The target is an ASCH domain-containing protein with this sequence: MKGLLIRSPWIDLILEGKKTWEIRGSNTKKRGRIGLIKSGSGIVYGTVNIVESKELTLDEYKNGSHLHCVSSEDTIQLPYKKTYAWVLDNPIIYDTPIPYQHPMGAVIWVDLSKALNIK

The starting minibinder has this sequence: QKLSRKDRRFVLRTLKSVFARYPDLDIDEINEAFNEAFKRIYKVLRKSASEAEIRAIFRRLQDFLQGMQQRLPPFTLDELEEEFEKEFGQ

Backbone model:
């Protein structure tokens, strides 16, 4: 399972089910369940399912404030040259968050099968 | 940990080359590019720094890059350089 590094407060909003659009400057072909790692914590807090990756127009970005949780006043322009919503559903919060060993140089994805010593 | 001026320039140039490719690559390709960048930076830094010093530098680089790649609103390569010099400069 791959883990995605996300900062607060965005990871909390995903886990609570309030944020279903993760806004990124790049497409992803990953689908299915991924881990959610709070950036800098060394801990996996839960999982979420990636359903699709869709490139947004400015209108879609502006109208998606309730999904991506960026304030409407901050959606005047697209945040990236190409802006994608990674569409998420079915968040799972772990009852006991799981520590992992952060691989040197990992910035976006962590291979949790290795970092958790789980095969 | 302090980077030499030469090492800072190399690291910054290497990072700029990854960020310049964001529109052309998917996220897995970008992730691979960061992995390769860290390998190249390691090879340079090992000539003048201990393993403990490199680990400390890499923790700071990882935190910096996690922040920059999740940043809203967007940044230019000039803004990347400005933020890099704030974190790793004087």
């Amino acid at each position: 399972m791959k883990g995605l590094l996300i900062r607060s407060p965005w990871i909390d909003l995903i886990l609570e089910g309030k944020k279903t659009w993760e806004i990124r400057g790049s497409n992803t072909k990953k689908r299915g369940r991924i881990g959610l790692i709070k950036s800098g914590s060394g801990i996996v807090y839960g999982t979420v399912n990636i359903v699709e990756s869709k490139e947004l127009t400015l209108d879609e970005y502006k109208n998606g404030s309730h999904l991506h949780c960026v304030s409407s006043e901050d959606t005047i322009q697209l945040p990236y040259k190409k802006t994608y919503a990674w569409v998420l559903d079915n968040p799972i919060i772990y009852d006991t968050p799981i520590p992992y060993q952060h691989p040197m140089g990992a910035v976006i994805w962590v291979d949790l099968s290795k970092a958790l010593n789980i095969k | 940990q302090k980077l030499s001026r030469k090492d800072r320039r190399f690291v910054l140039r290497t990072l700029k080359s990854v960020f310049a490719r964001y529109p052309d690559l998917d996220i897995d390709e970008i992730n691979e590019a960061f992995n390769e960048a860290f390998k190249r930076i390691y090879k340079v830094l090992r000539k003048s720094a201990s393993e403990a010093e490199i680990r400390a530098i890499f923790r700071r680089l990882q935190d910096f890059l996690q922040g920059m790649q999740q940043r809203l609103p967007p940044f230019t390569l000039d803004e990347l350089e400005e933020e890099f010099e704030k974190e790793f400069g004087q």

All structures and binding outcomes described here are computed predictions, and none has been measured.

The first mutant carries Asp28Leu in helix 2 of the binder, where the aspartate forms a salt bridge with target Lys30 and a hydrogen bond to target Trp109. If you make this mutation, predicted binding falls sharply. The mutant cannot be placed on the target with confidence, plausibly because leucine can supply neither polar interaction. The starting design remains the template, the best design so far, on which the next mutant is built.

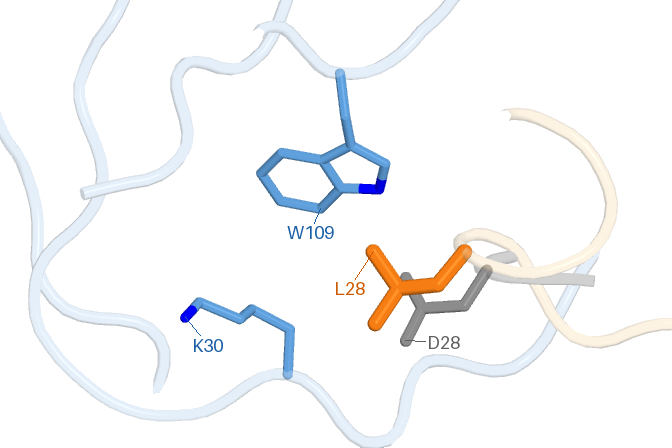
Asp28Leu is shown with target Lys30 and Trp109, with the old side chain in gray, the new one in orange and target residues in blue. Here and below, any dashes link polar atoms that lie close in one sampled model; some don't hold up in repeat predictions, and the text doesn't count them.

Pro73Lys changes a binder loop residue that has no consistent contact with the target. Relative to the template, the mutation is predicted to make a far better binder. The lysine only grazes target Pro79, but its neighbors gain contacts: binder Gln69 makes a backbone hydrogen bond to target Tyr80, and binder Gln70 and Leu72 rest against target Arg24 and Ile23, respectively. Removing the rigid proline may let this segment settle onto the target. This mutant becomes the template.

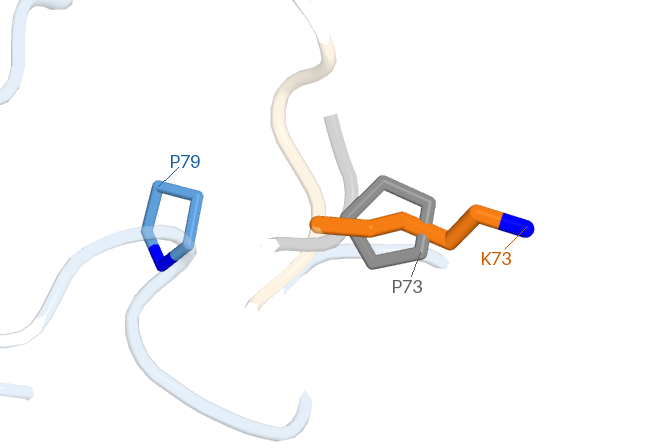
Pro73Lys is shown with target Pro79.

Asn31Phe replaces a helix 2 residue that lies against target Ile108 and Trp109 and hydrogen-bonds to the backbone of the latter. With phenylalanine in place, the modelled binder engages the target far worse than the template does. The ring keeps only the contact with Trp109. An exposed backbone group probably needs a small polar partner here, and Asn31 is retained.

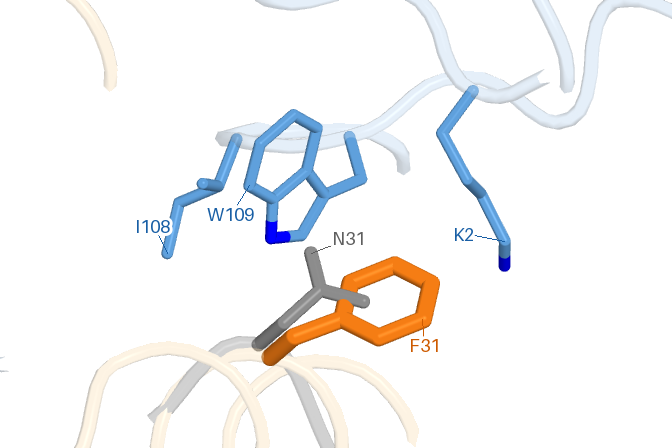
Asn31Phe is shown with target Lys2, Ile108 and Trp109.

Gln69Leu lies in helix 3, where the glutamine touches target Ile108 and bonds through its backbone to target Tyr80. Provided leucine is present, the binder's hold is expected to tighten. Both contacts persist, and Leu69 and binder Gln62 each gain contact with target Val107. A nonpolar side chain likely suits the hydrophobic Val107 and Ile108 better than an amide does. The mutation joins the template.

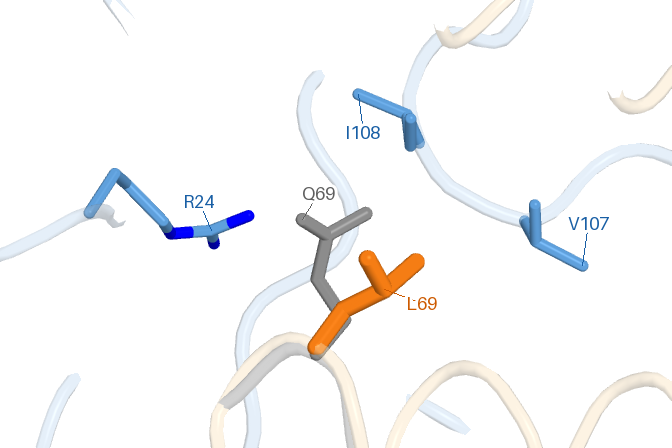
Gln69Leu is shown with target Arg24, Val107 and Ile108.

Lys73Trp returns to the binder loop, where the lysine just brushes target Pro79. Computed binding is far down against the template, which keeps its lysine. No reliable bound arrangement emerges, so contacts cannot explain the loss. The bulky ring may hinder the loop from settling in the way lysine allows.

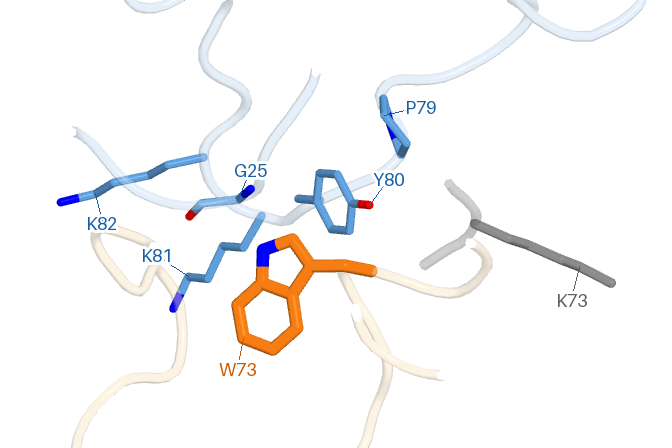
Lys73Trp, laid onto the earlier design's pose, is shown with target Gly25, Pro79, Tyr80, Lys81 and Lys82.

Leu69Lys replaces the leucine that meets target Val107 and Ile108 and makes a backbone hydrogen bond to target Tyr80. If you make this change, predicted binding drops steeply. The binder's placement becomes uncertain. A likely cause is the cost of burying a charge against hydrophobic side chains, consistent with leucine's advantage over glutamine. Leu69 stays.

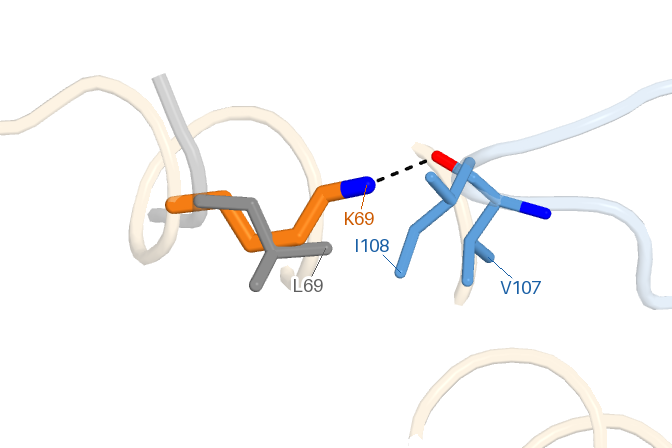
Leu69Lys is shown with target Val107 and Ile108.

Ile27Val shortens a helix 2 residue that nestles among target Ser26, Asn27, Thr28, Trp86, Ile108 and Trp109, with backbone hydrogen bonds to the first two. Relative to the template, the mutant is predicted to be a roughly equivalent binder. Valine keeps all these partners except Ser26, which also loses its bond to binder Leu25, and binder Arg55 leaves target Met104. A smaller branched hydrocarbon seems to fill the site adequately, but the template is unchanged.

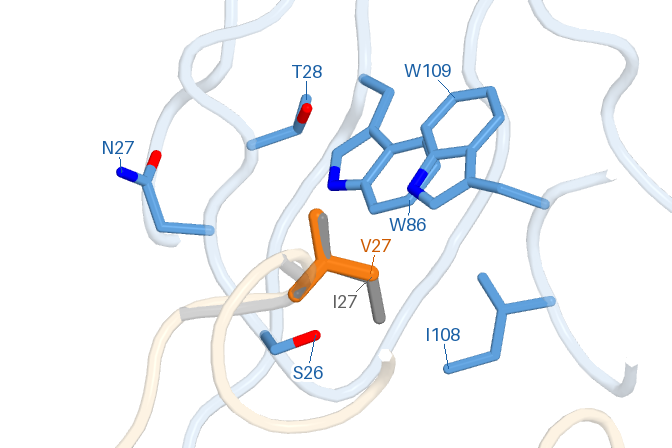
Ile27Val is shown with target Ser26, Asn27, Thr28, Trp86, Ile108 and Trp109.

The next mutant combines Phe38Ile in helix 2 with Gln66Ala in helix 3. The phenylalanine covers target Gly105 and Val107, while the glutamine touches target Leu5 and Val107 and hydrogen-bonds to target Ser39. With both mutations in place, predicted engagement is much worse than the template's. Ile38 reaches only Gly105, and Ala66 only target Arg7. Binder Asp63 gains a salt bridge to that arginine, but other contacts disappear, including the bond from binder Gln62 to the Gly105 backbone. The smaller side chains probably leave Val107 poorly covered, although their effects cannot be separated. Neither is kept.

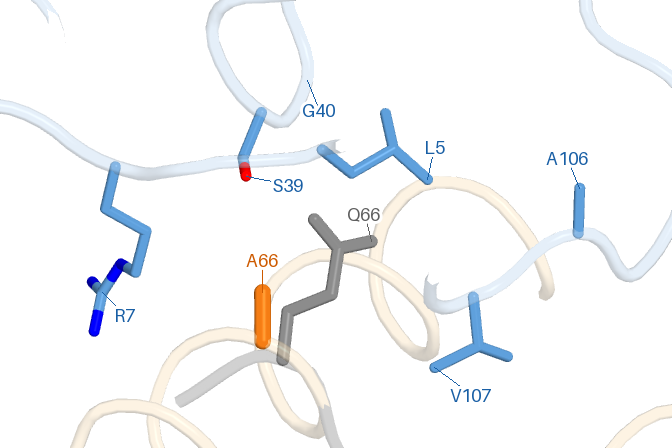
Gln66Ala is shown with target Leu5, Arg7, Ser39 and Val107 among the surrounding residues.

Ile27Asp is paired with Gln70Ser. The isoleucine occupies the site lined by target Trp86, Ile108 and Trp109. The glutamine, in helix 3, bonds to the backbone of target Leu5 and Arg7 and lies against target Ile6, Arg7 and Arg24. When both mutations are present, the binder's hold is expected to loosen greatly. Asp27 gains hydrogen bonds to target Thr28 and Trp109 and a salt bridge to target Lys30, but loses Ile108. Ser70 makes only a hydrogen bond to Arg7. Burying a carboxylate, losing the glutamine's reach, or both may outweigh the new polar contacts. The template stays as it is.

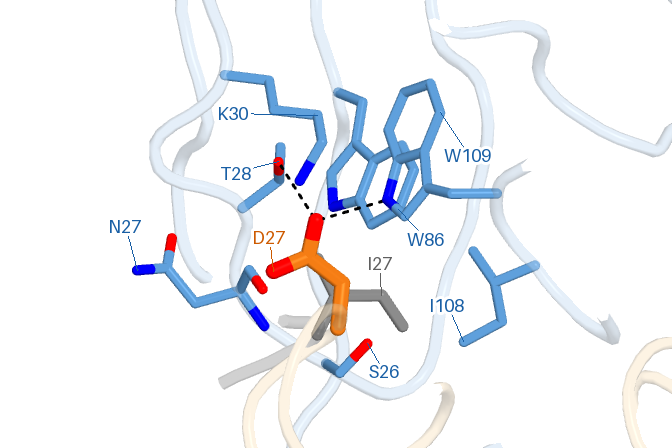
Ile27Asp is shown with target Thr28, Lys30, Trp86, Ile108 and Trp109 among the surrounding residues.

Gln62Glu and Leu65Val both fall in helix 3. Each original residue touches target Val107, and the glutamine also rests on target Gly105 and bonds to its backbone. With this pair on the binder, computed binding is up against the template. Those contacts survive, and Glu62 adds a hydrogen bond to target His102. Elsewhere, binder Tyr22 bonds to the backbone of target Gly25 and binder Phe58 reaches Gly105, while binder Leu69 loses Val107. The histidine bond may contribute, but neither mutation is tested alone. Both enter the template.

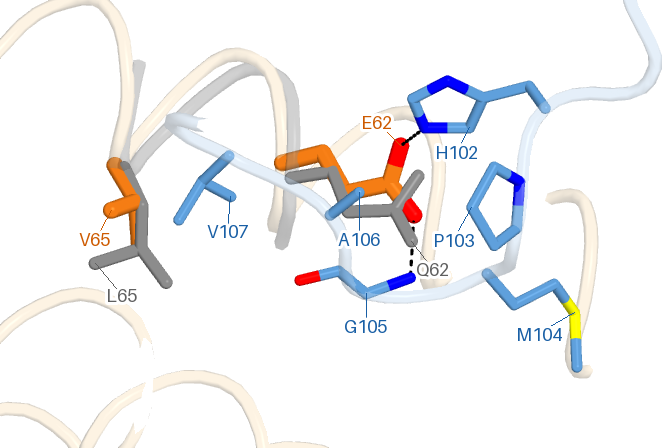
Gln62Glu and Leu65Val are shown with the target segment from His102 to Val107.

Ile30Val and Glu62Arg together alter a helix 2 contact with target Ile108 and the glutamate that bonds to target His102 and Gly105. Relative to the template, they give a binder of about equal predicted strength. Val30 still touches Ile108, while Arg62 lies against His102 and target Val107 and bonds to the backbone of target Met104. Some contacts elsewhere lapse, including that of binder Phe58 with Gly105. In this pairing at least, position 62 appears to accept either charge if it can still form a hydrogen bond. The pair is not carried forward.

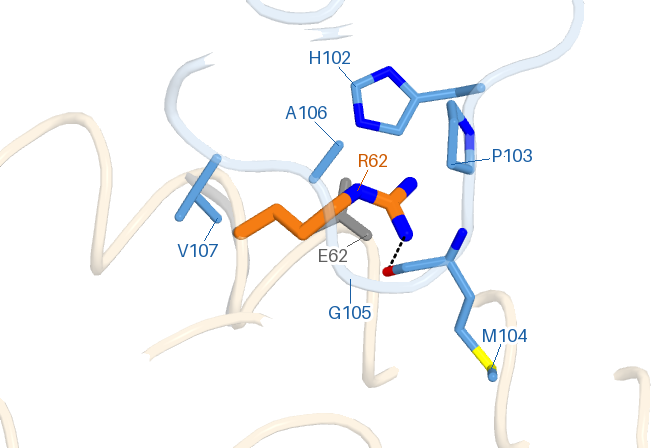
Glu62Arg is shown with the target segment from His102 to Val107.

Ile30Met changes only the isoleucine that leans on target Ile108. With methionine in place, the target is predicted to be engaged about as well as by the template. The new side chain makes glancing contact with target Ser26 and Ile108, and binder Tyr22 loses its bond to target Gly25. Close packing at position 30 seems to matter little, and the template retains isoleucine.

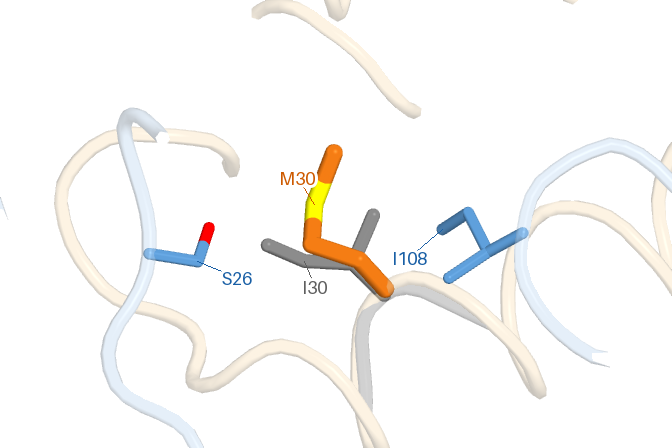
Ile30Met is shown with target Ser26 and Ile108.

Tyr42Leu replaces a helix 2 ring that rests against target Met104. With leucine present, the binder's grip is expected to stay much the same. Leucine meets the same methionine, which suggests that nonpolar contact suffices without the ring or its hydroxyl. The template keeps Tyr42.

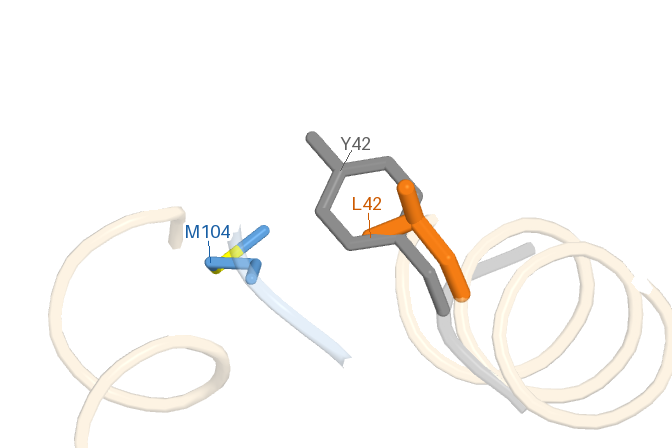
Tyr42Leu is shown with target Met104.

Glu62Phe replaces the glutamate that touches target Gly105 and Val107 and hydrogen-bonds to target His102 and the Gly105 backbone. Computed binding is far below that of the template. The ring spreads over target His102, Met104, Gly105 and Val107 but forms no hydrogen bond, and binder Arg55 and Phe58 lose Met104 and Gly105, respectively. Glutamine, glutamate and arginine all bond to the backbone of this target loop, and added packing apparently cannot substitute. Glu62 remains.

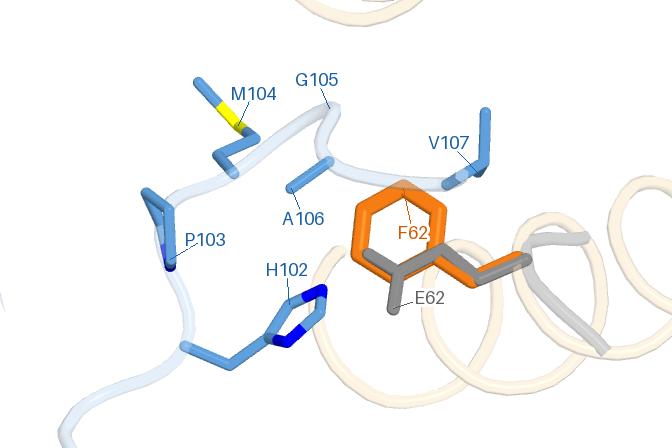
Glu62Phe is shown with the target segment from His102 to Val107.

Tyr22Met lies in helix 1, where the tyrosine sits on target Gly25 and bonds to its backbone. If you make this mutation, predicted binding stays about level. Methionine only skims target Ser26, and binder Leu25 loses its backbone bond to that serine. These contacts appear to contribute little, and the template is unchanged.

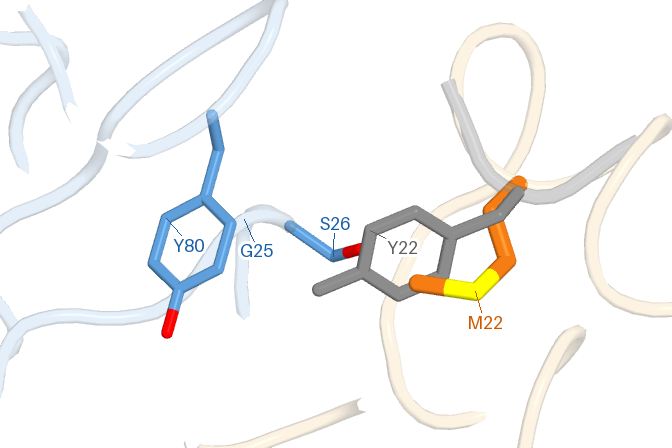
Tyr22Met is shown with target Gly25, Ser26 and Tyr80.

Gln66Glu places a charge on the residue that touches target Leu5 and Val107 and hydrogen-bonds to target Ser39. Relative to the template, the modelled mutant is an essentially equivalent binder. Glutamate preserves these contacts, suggesting that length and hydrogen bonding matter more here than charge. Gln66 is retained.

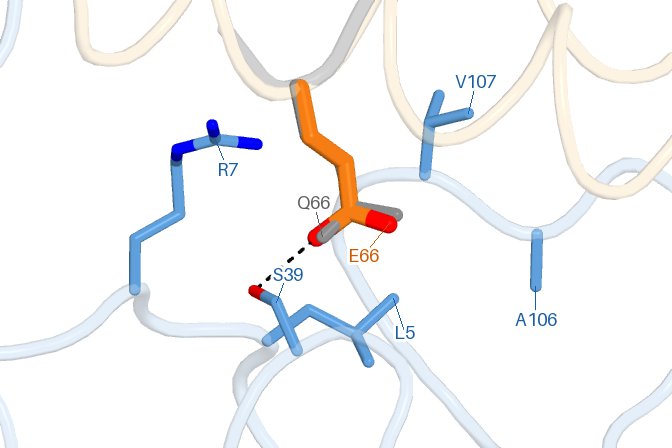
Gln66Glu is shown with target Leu5, Arg7, Ser39, Ala106 and Val107.

Asp26Tyr changes a binder loop residue that forms a salt bridge with target Lys29. With tyrosine in place, predicted engagement roughly matches the template's. The ring lies along target Asn27, Thr28 and Lys29. Binder Tyr22 gains a backbone bond to target Ser26, while binder Ile27 loses target Trp109. The new packing may offset the lost salt bridge, and the mutation is not adopted.

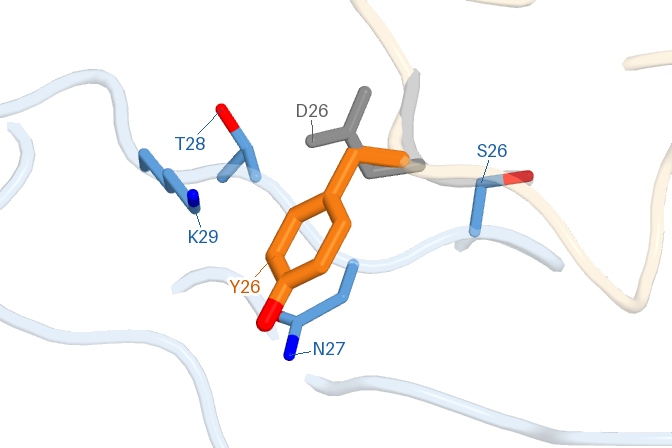
Asp26Tyr is shown with target Ser26, Asn27, Thr28 and Lys29.

The best design overall carries Gln62Glu, Leu65Val, Gln69Leu and Pro73Lys. It has a confidently modelled interface and is predicted to bind far better than the starting design. Its sequence is: QKLSRKDRRFVLRTLKSVFARYPDLDIDEINEAFNEAFKRIYKVLRKSASEAEIRAIFRRLEDFVQGMLQRLKPFTLDELEEEFEKEFGQ

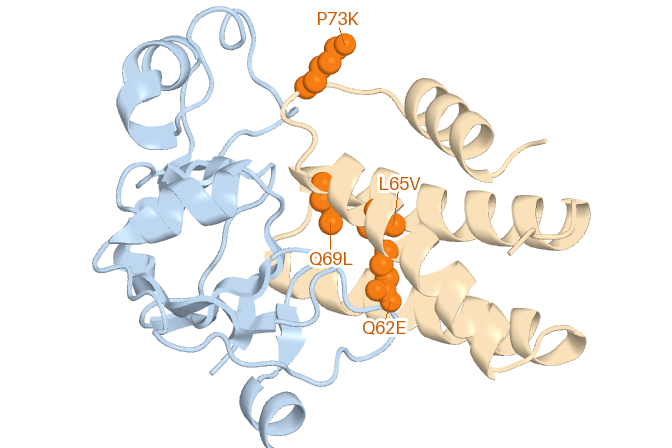
The whole final complex is shown with the target in pale blue, the binder in pale orange and the side chains that differ from the start as orange spheres.

The predictions favor a binder whose helices 2 and 3 cover the target's hydrophobic stretch from Met104 to Trp109 while hydrogen-bonding to its backbone. On the binder, this means a branched nonpolar residue at position 27, leucine at 69, aspartate at 28, asparagine at 31, and a long, hydrogen-bonding side chain at 62. Lysine is favored over proline or tryptophan at loop position 73, probably for its effect on its neighbors. Binder Phe38, Gln70 and a glutamine or glutamate at 66 are worth keeping, although the evidence against shortening them comes from double mutants. Positions 22, 26, 30 and 42 tolerate the replacements tried. The predictions disfavor a charge at 69 such as lysine's, possibly a charge at 27, and hydrophobic side chains that displace the polar bonds at 28, 31 and 62.